Client: The site on this target, the archaeal kinase binding protein CGI-121, mixes acidic side chains, exposed hydrophobic ones and a glycine-containing loop. How does a 94-residue minibinder suit all three?

The target is: MNVQVIGIKGELGFDDIIKHFTRLGGDVILFDHDVVCGRDHILSAVMHAERAMIEGTNRSKTLLTETILYAAGDRQIGRAIEKMRPKDGNKGMVAVLFDIDDPKLDMIGMKRCDEIMESSYSKAEKLGADMFGGISSEDAALEHVAMADLLKQ

The starting binder is: MPTLDLDRIERRRLVRRVVFVHLERQELFNGEPPPSPRQFASDSTVSASLEVERIEPLGDGTYEVTFRLRLEYREDGRVRVYEATATLTLRERR

Predicted complex (target, then binder):
């Protein structure tokens, strides 16, 4: 399975972006860039979700939804989706592409902009990551993903 | 030179944090995971210890702190030991 994490900017709406990547033969998740704390934050979420699907410990029915749960650090599906989804009027998103080599963004008038994935303390706070003790925002987000499995306690 | 002067509760939070970040990065980069963070937070964890090995200033009040991590955990009725060197980037406390 080929997985890419990219930043995208443009005016195209959520549903039309999903349709574009589906027509390319793969799957996509769109995240609000303001809650993404680096590429490793999302790659970690994908890895946890893939393992959960293989091991049968998944809480949701699909890899895509399971990835959203881990990226949010929340096992309640509705809360996770609400936190992570792109907001109305937002022109920047983080896209996770499954089995898509060339995103062909020019076909839909969008541009690649990986800079919007750069972590910050503001993003980690919006994500709900624990910033106690002066931890970097990237490290806090990785811990936040791992803590999703501990919420069963 | 700043110090990591932590009370007992803060020390427990730091240990947990170092373990989770370290284990997460090991899975991302090495593909052979140590014990999952779930095992550390469950009844399977017997003990965890963390010793500072190095503090390197990075500038602007941030530090690269290297820890020696040791976990004792229960797996299949046996106690296993995991040891590693772990690194966090930390900002000077107020």

Consultant: It has to weigh charge pairing against the cost of stripping water from polar groups. The structures and binding effects here are all inferred by computation, not observed. Each variant is compared with the parent, the best design so far, and every edit is to the binder.

Client: Can I order R13D without worrying about losing binding?

Consultant: No, binding likely drops. R13, in the binder's first helix, forms a salt bridge with target D130 and rests against target F132. The variant has no reliable placement, but aspartate plausibly turns attraction into repulsion and offers little surface to the ring.

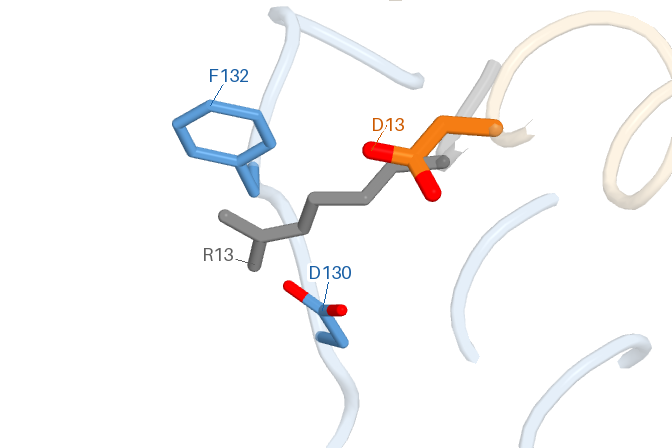
R13D beside target D130 and F132, with the old side chain gray, the new one orange and target residues blue. Here and below, any dashes link polar atoms that lie close in one sampled model; a bond that most other predictions lack is treated as absent in the text.

Client: Quick question: does E10Q with R93P make it bind better?

Consultant: Yes, predicted binding goes up, and this becomes the parent. In the first helix, Q10 lies against target F132 just as E10 does. In the tail, R93 grazes target F132 and G133, while proline makes no lasting contact. Shedding a negative charge near an acidic surface may help, but neither edit is isolated.

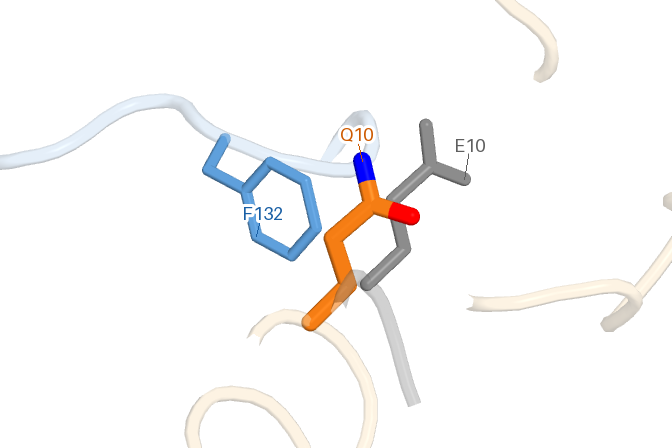
E10Q with target F132.

Client: In what direction, if any, would R13I move binding?

Consultant: Sharply downward, by prediction, and the variant finds no dependable position on the target. Isoleucine could in principle cover target F132, but it cannot replace arginine's salt bridge to target D130. Hydrophobicity alone seems insufficient here.

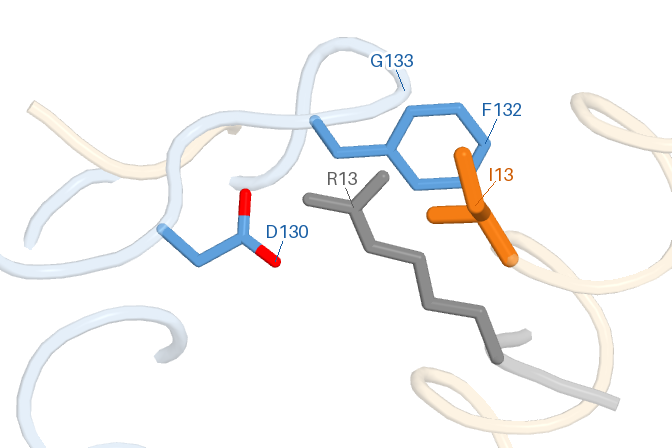
R13I laid onto the parent's pose, with target D130, F132 and G133.

Client: Is the L90W variant a stronger binder than the parent, or a weaker one?

Consultant: A weaker one, as modelled. L90, on the binder's third strand, skims target G133, G134 and I135. Tryptophan lies against the glycines and hydrogen-bonds to the G133 backbone, while binder R91 stops nestling against G134. The new contacts don't explain the decline, though the double ring may be too bulky.

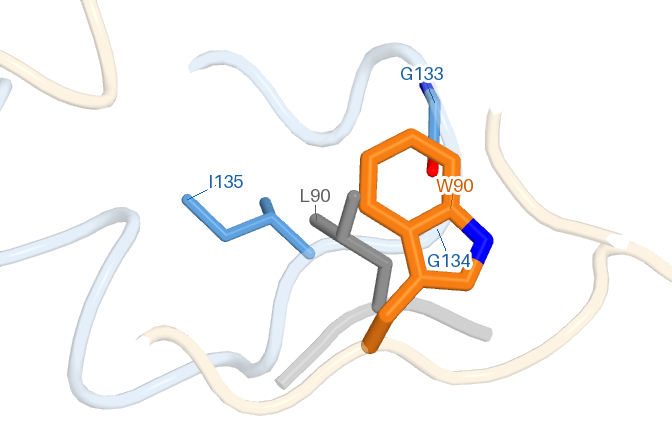
L90W with target G133, G134 and I135.

Client: Claim: Q10N with R13F binds about as well as the parent. True or false?

Consultant: False; it is expected to bind worse. F13 still meets target F132 but cannot pair with target D130, and the shorter N10 no longer reaches F132. Binder R17 also loses its salt bridge to D130, and binder E24 its hydrogen bond to target S44. New contacts from binder T89 to target S136 and D139 apparently don't compensate.

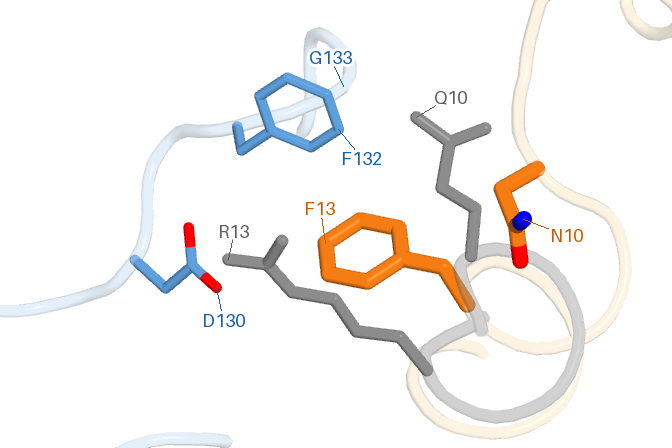
R13F and Q10N with target D130, F132 and G133.

Client: Can I order R16E with R91P without risking binding?

Consultant: No, binding likely drops steeply, and the docking becomes uncertain. R16, in the first helix, pairs with target E143 and touches M147; glutamate would face a like charge. R91, on the third strand, hydrogen-bonds backbone to backbone with target G134, and proline lacks an amide hydrogen to donate. Either edit could be responsible.

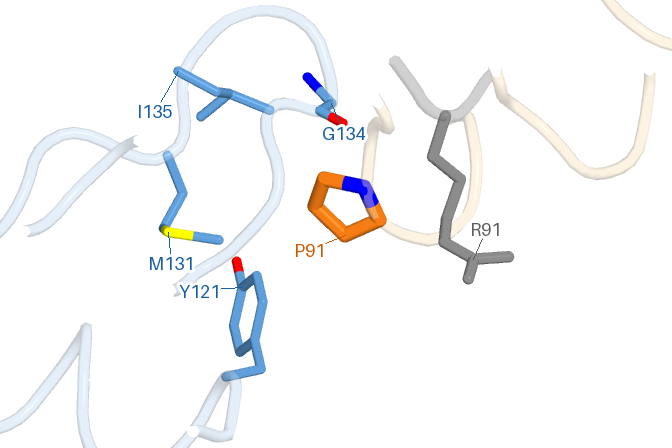
R91P laid onto the parent's pose, with target Y121, M131, G134 and I135.

Client: Does R16Y with L28E improve binding?

Consultant: No, it is predicted to bind far worse, with no trustworthy pose. Tyrosine cannot keep R16's salt bridge to target E143. L28, late in the first helix, sits against target D40, L43, S44 and M47, so glutamate would bring a charge to a partly greasy patch beside an acid. The two effects can't be separated.

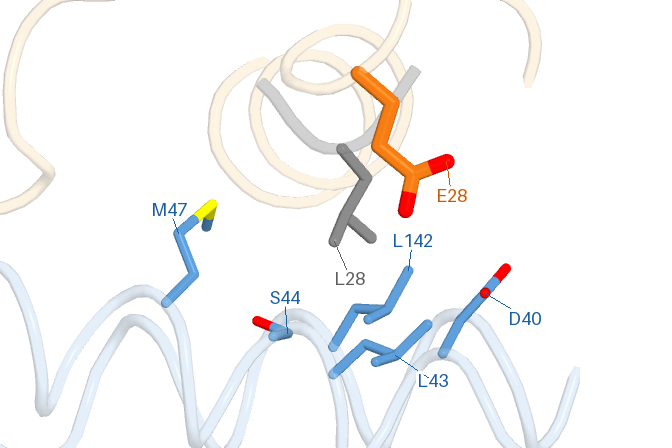
L28E laid onto the parent's pose, with target D40, L43, S44, M47 and L142.

Client: Which way would E27K with L28E move binding?

Consultant: Downward, in the prediction. In the first helix, K27 keeps the contact with target M47 and trades E27's salt bridge with target R51 for one with target D40. E28 lets go of the patch that leucine covers. Binder P37 and T89 gain contacts, but apparently not enough. L28E is a reasonable suspect, though it never appears alone.

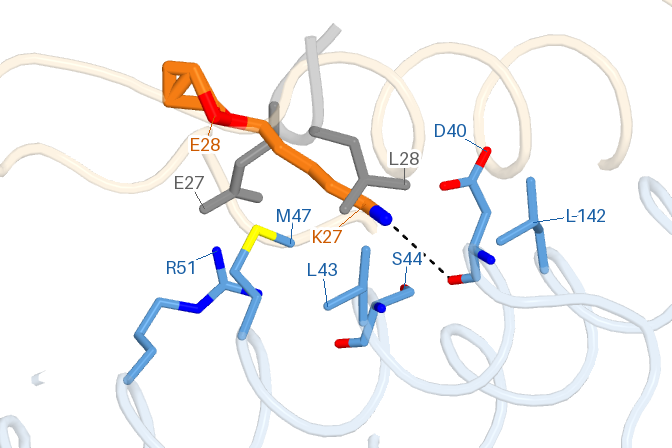
E27K and L28E with target D40, L43, S44, M47, R51 and L142.

Client: Which better describes E24I with T89I: stronger than the parent, or weaker?

Consultant: Much stronger, as computed, so it becomes the parent. E24, in the first helix, hydrogen-bonds to target S44 and H48 and touches A146. Isoleucine gives up those bonds and settles against target L142 and A146. On the third strand, I89 only brushes target G134 to S136, much as threonine does.

Binder L14 gains contact with target G133, while binder R16 and L28 lose some packing. Replacing a partly buried acid with hydrocarbon is a plausible source of the gain, but T89I may contribute.

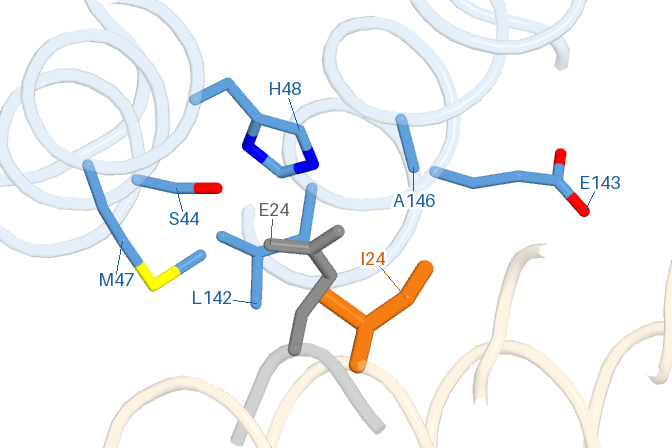
E24I with target S44, M47, H48, L142, E143 and A146.

Client: Claim: R13W with E27F binds about equally to the parent. True or false?

Consultant: False; predicted binding is far worse, and the placement is unreliable. These first-helix edits remove the charges that pair with target D130 and R51, respectively. Aromatic rings are presumably poor substitutes, consistent with the other replacements of binder R13.

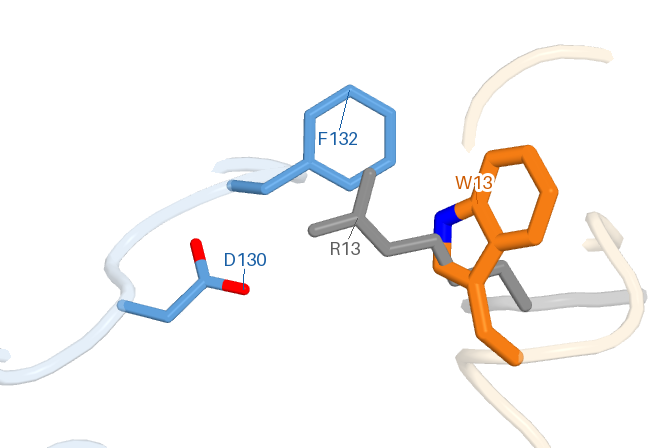
R13W with target D130 and F132.

Client: Can I order F29N with R38E without losing binding?

Consultant: No, expect a large drop. F29, in the first helix, grazes target D40, and asparagine loses that touch. R38, in the second helix, pairs with target D149 and leans on L150, despite sitting near the positive target R51. Glutamate pairs with R51 and hydrogen-bonds to target H48, but now faces D149's like charge. That may be a poor trade, though F29N could also matter.

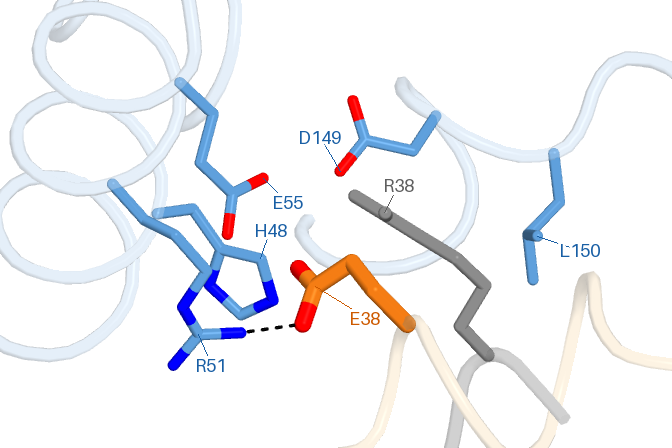
R38E with target H48, R51, E55, D149 and L150.

Client: Quick question: does L90F make it bind better?

Consultant: Yes, modelled binding goes up, and L90F is carried forward. Leucine on this strand contacts target I135; phenylalanine covers G134 as well. Binder R91 loses its packing against G134, while binder L28 regains target D40 and L43. Glycine leaves the backbone exposed, and a flat ring may suit that surface, provided it is smaller than tryptophan's.

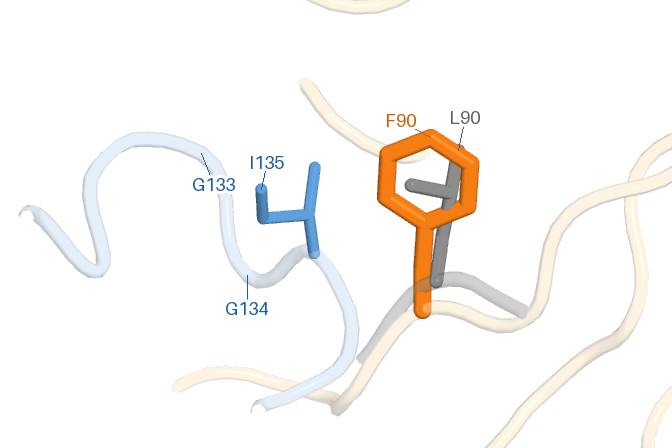
L90F with target G133, G134 and I135.

Client: In what direction, if any, would V21F move binding?

Consultant: Far downward, by prediction, with no convincing arrangement of the complex. V21, in the first helix, fits against target D139. A phenyl ring probably needs more room than this spot allows and could prop the helix away.

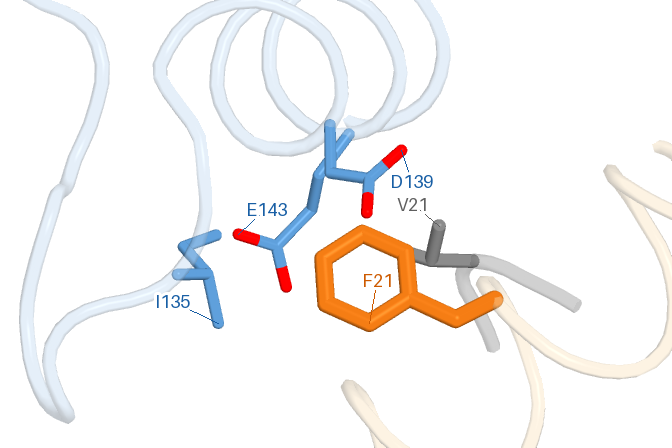
V21F with target I135, D139 and E143.

Client: Is R17L with R25Y stronger or weaker than the parent?

Consultant: Much weaker, as predicted, and its pose is uncertain. Both arginines are in the first helix. R17 hydrogen-bonds to the backbone of target D130 and F132, contacts I135 and pairs with E143. R25 pairs with target D40 and D139 and lies against L142. Neither replacement can form salt bridges, which probably accounts for the loss, in unknown shares.

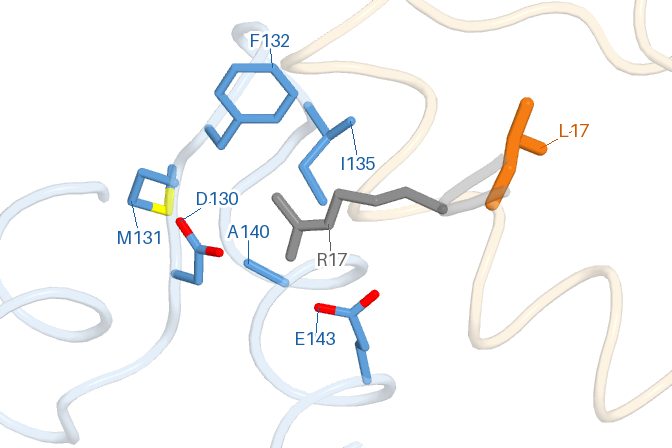
R17L laid onto the parent's pose, with target D130, M131, F132, I135, A140 and E143.

Client: Claim: T3P with R78E binds about equally to the parent. True or false?

Consultant: False; computed binding is far worse. Neither position 3, in the opening loop, nor 78, on the third strand, holds the target before or after. Binder E27 loses its salt bridge to target R51, binder R16 gains one to target E143, and binder I24 shifts from target A146 to H48. These changes don't clearly explain so large a fall.

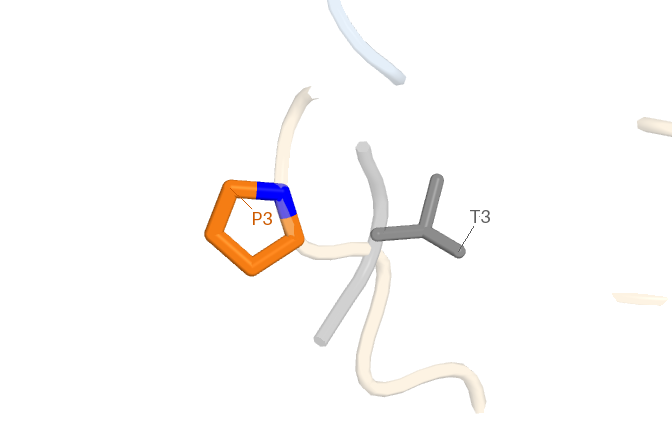
T3P, with no target residue close enough to be drawn.

Client: Can I order T3P with R38E without worrying about binding?

Consultant: No, binding likely falls a long way. P3 now touches target G133, and binder L88 reaches target I135. But R38's salt bridges to target E55 and D149 disappear, leaving glutamate near D149's negative charge. Repulsion is a sensible inference, although T3P also appears in a much weaker variant without R38E.

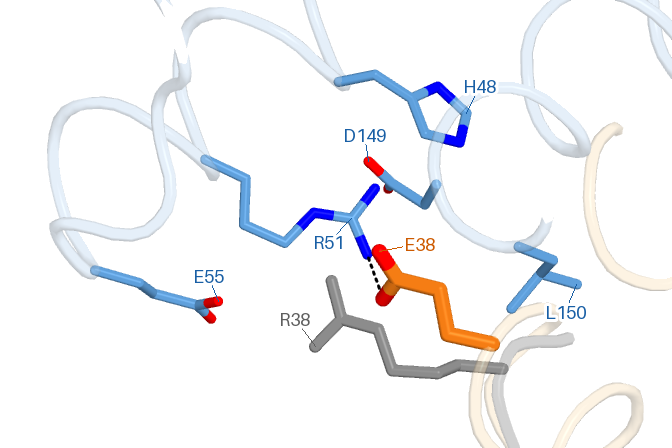
R38E with target H48, R51, E55, D149 and L150.

Client: Does S44R, at the binder's own serine 44, improve binding?

Consultant: No, predicted binding stays about the same, and the parent stands. Neither side chain at this loop position makes steady contact with the target. A positive charge seems to add little without a partner in reach.

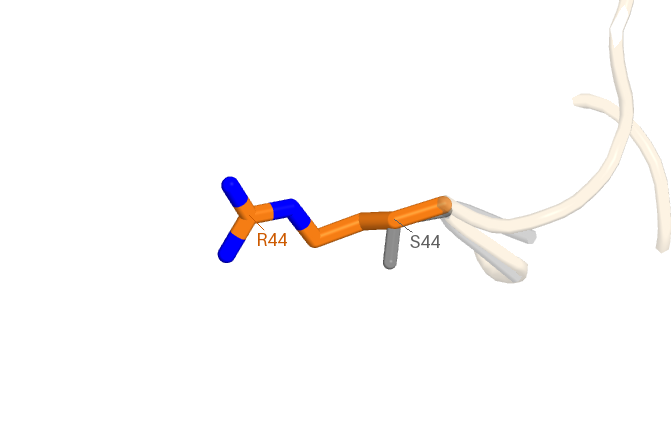
Binder S44R, with no target residue close enough to be drawn.

Client: Which way would M1E with F90I move binding?

Consultant: Downward, as modelled. The binder's first residue stays clear of the target either way. F90 covers target G134 and I135, whereas isoleucine only skims G133 and G134, and binder R91 moves back against G134. Losing the ring's coverage is the likelier cause, though M1E isn't excluded.

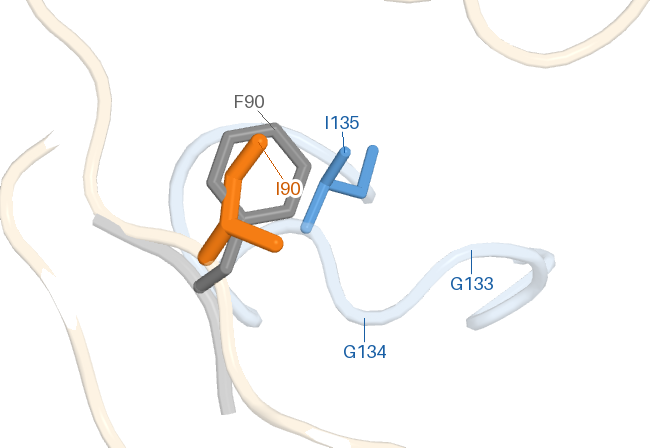
F90I with target G133, G134 and I135.

Client: Which design comes out best overall?

Consultant: The one carrying E10Q, E24I, T89I, L90F and R93P. It is predicted to bind far better than the start, with a confidently modelled interface.

Its sequence is: MPTLDLDRIQRRRLVRRVVFVHLIRQELFNGEPPPSPRQFASDSTVSASLEVERIEPLGDGTYEVTFRLRLEYREDGRVRVYEATATLIFREPR

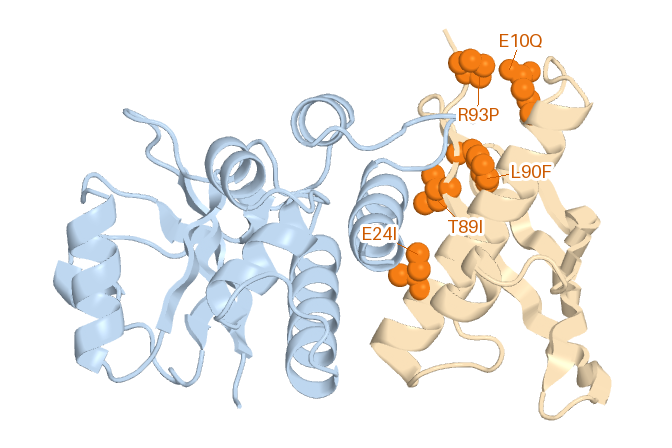
The final complex, with the target pale blue, the binder pale orange and side chains that differ from the start as orange spheres.

Client: So what does this target want from a binder?

Consultant: The predictions favor a first helix whose arginines meet the target's acids: binder R13 with D130, R17 with E143 and the loop backbone, and R25 with D40 and D139. Binder R38, on the second helix, pairs with target E55 and D149, and binder E27 with target R51.

Among those charges, they favor fitted hydrophobic side chains: binder F20 against target A146 and L150, a small V21 against target D139, I24 against target L142 and A146, and L28 against target L43. At the target's loop, binder Q10 meets F132, binder I89 and R91 make backbone hydrogen bonds to S136 and G134, and phenylalanine is the preferred residue tried at binder position 90.

Single edits argue against aspartate or isoleucine at binder position 13, phenylalanine at 21 and tryptophan at 90. Paired edits give less certain warnings against acids at 16, 28 or 38, proline at 3 or 91, and removing the charges at 17 and 25.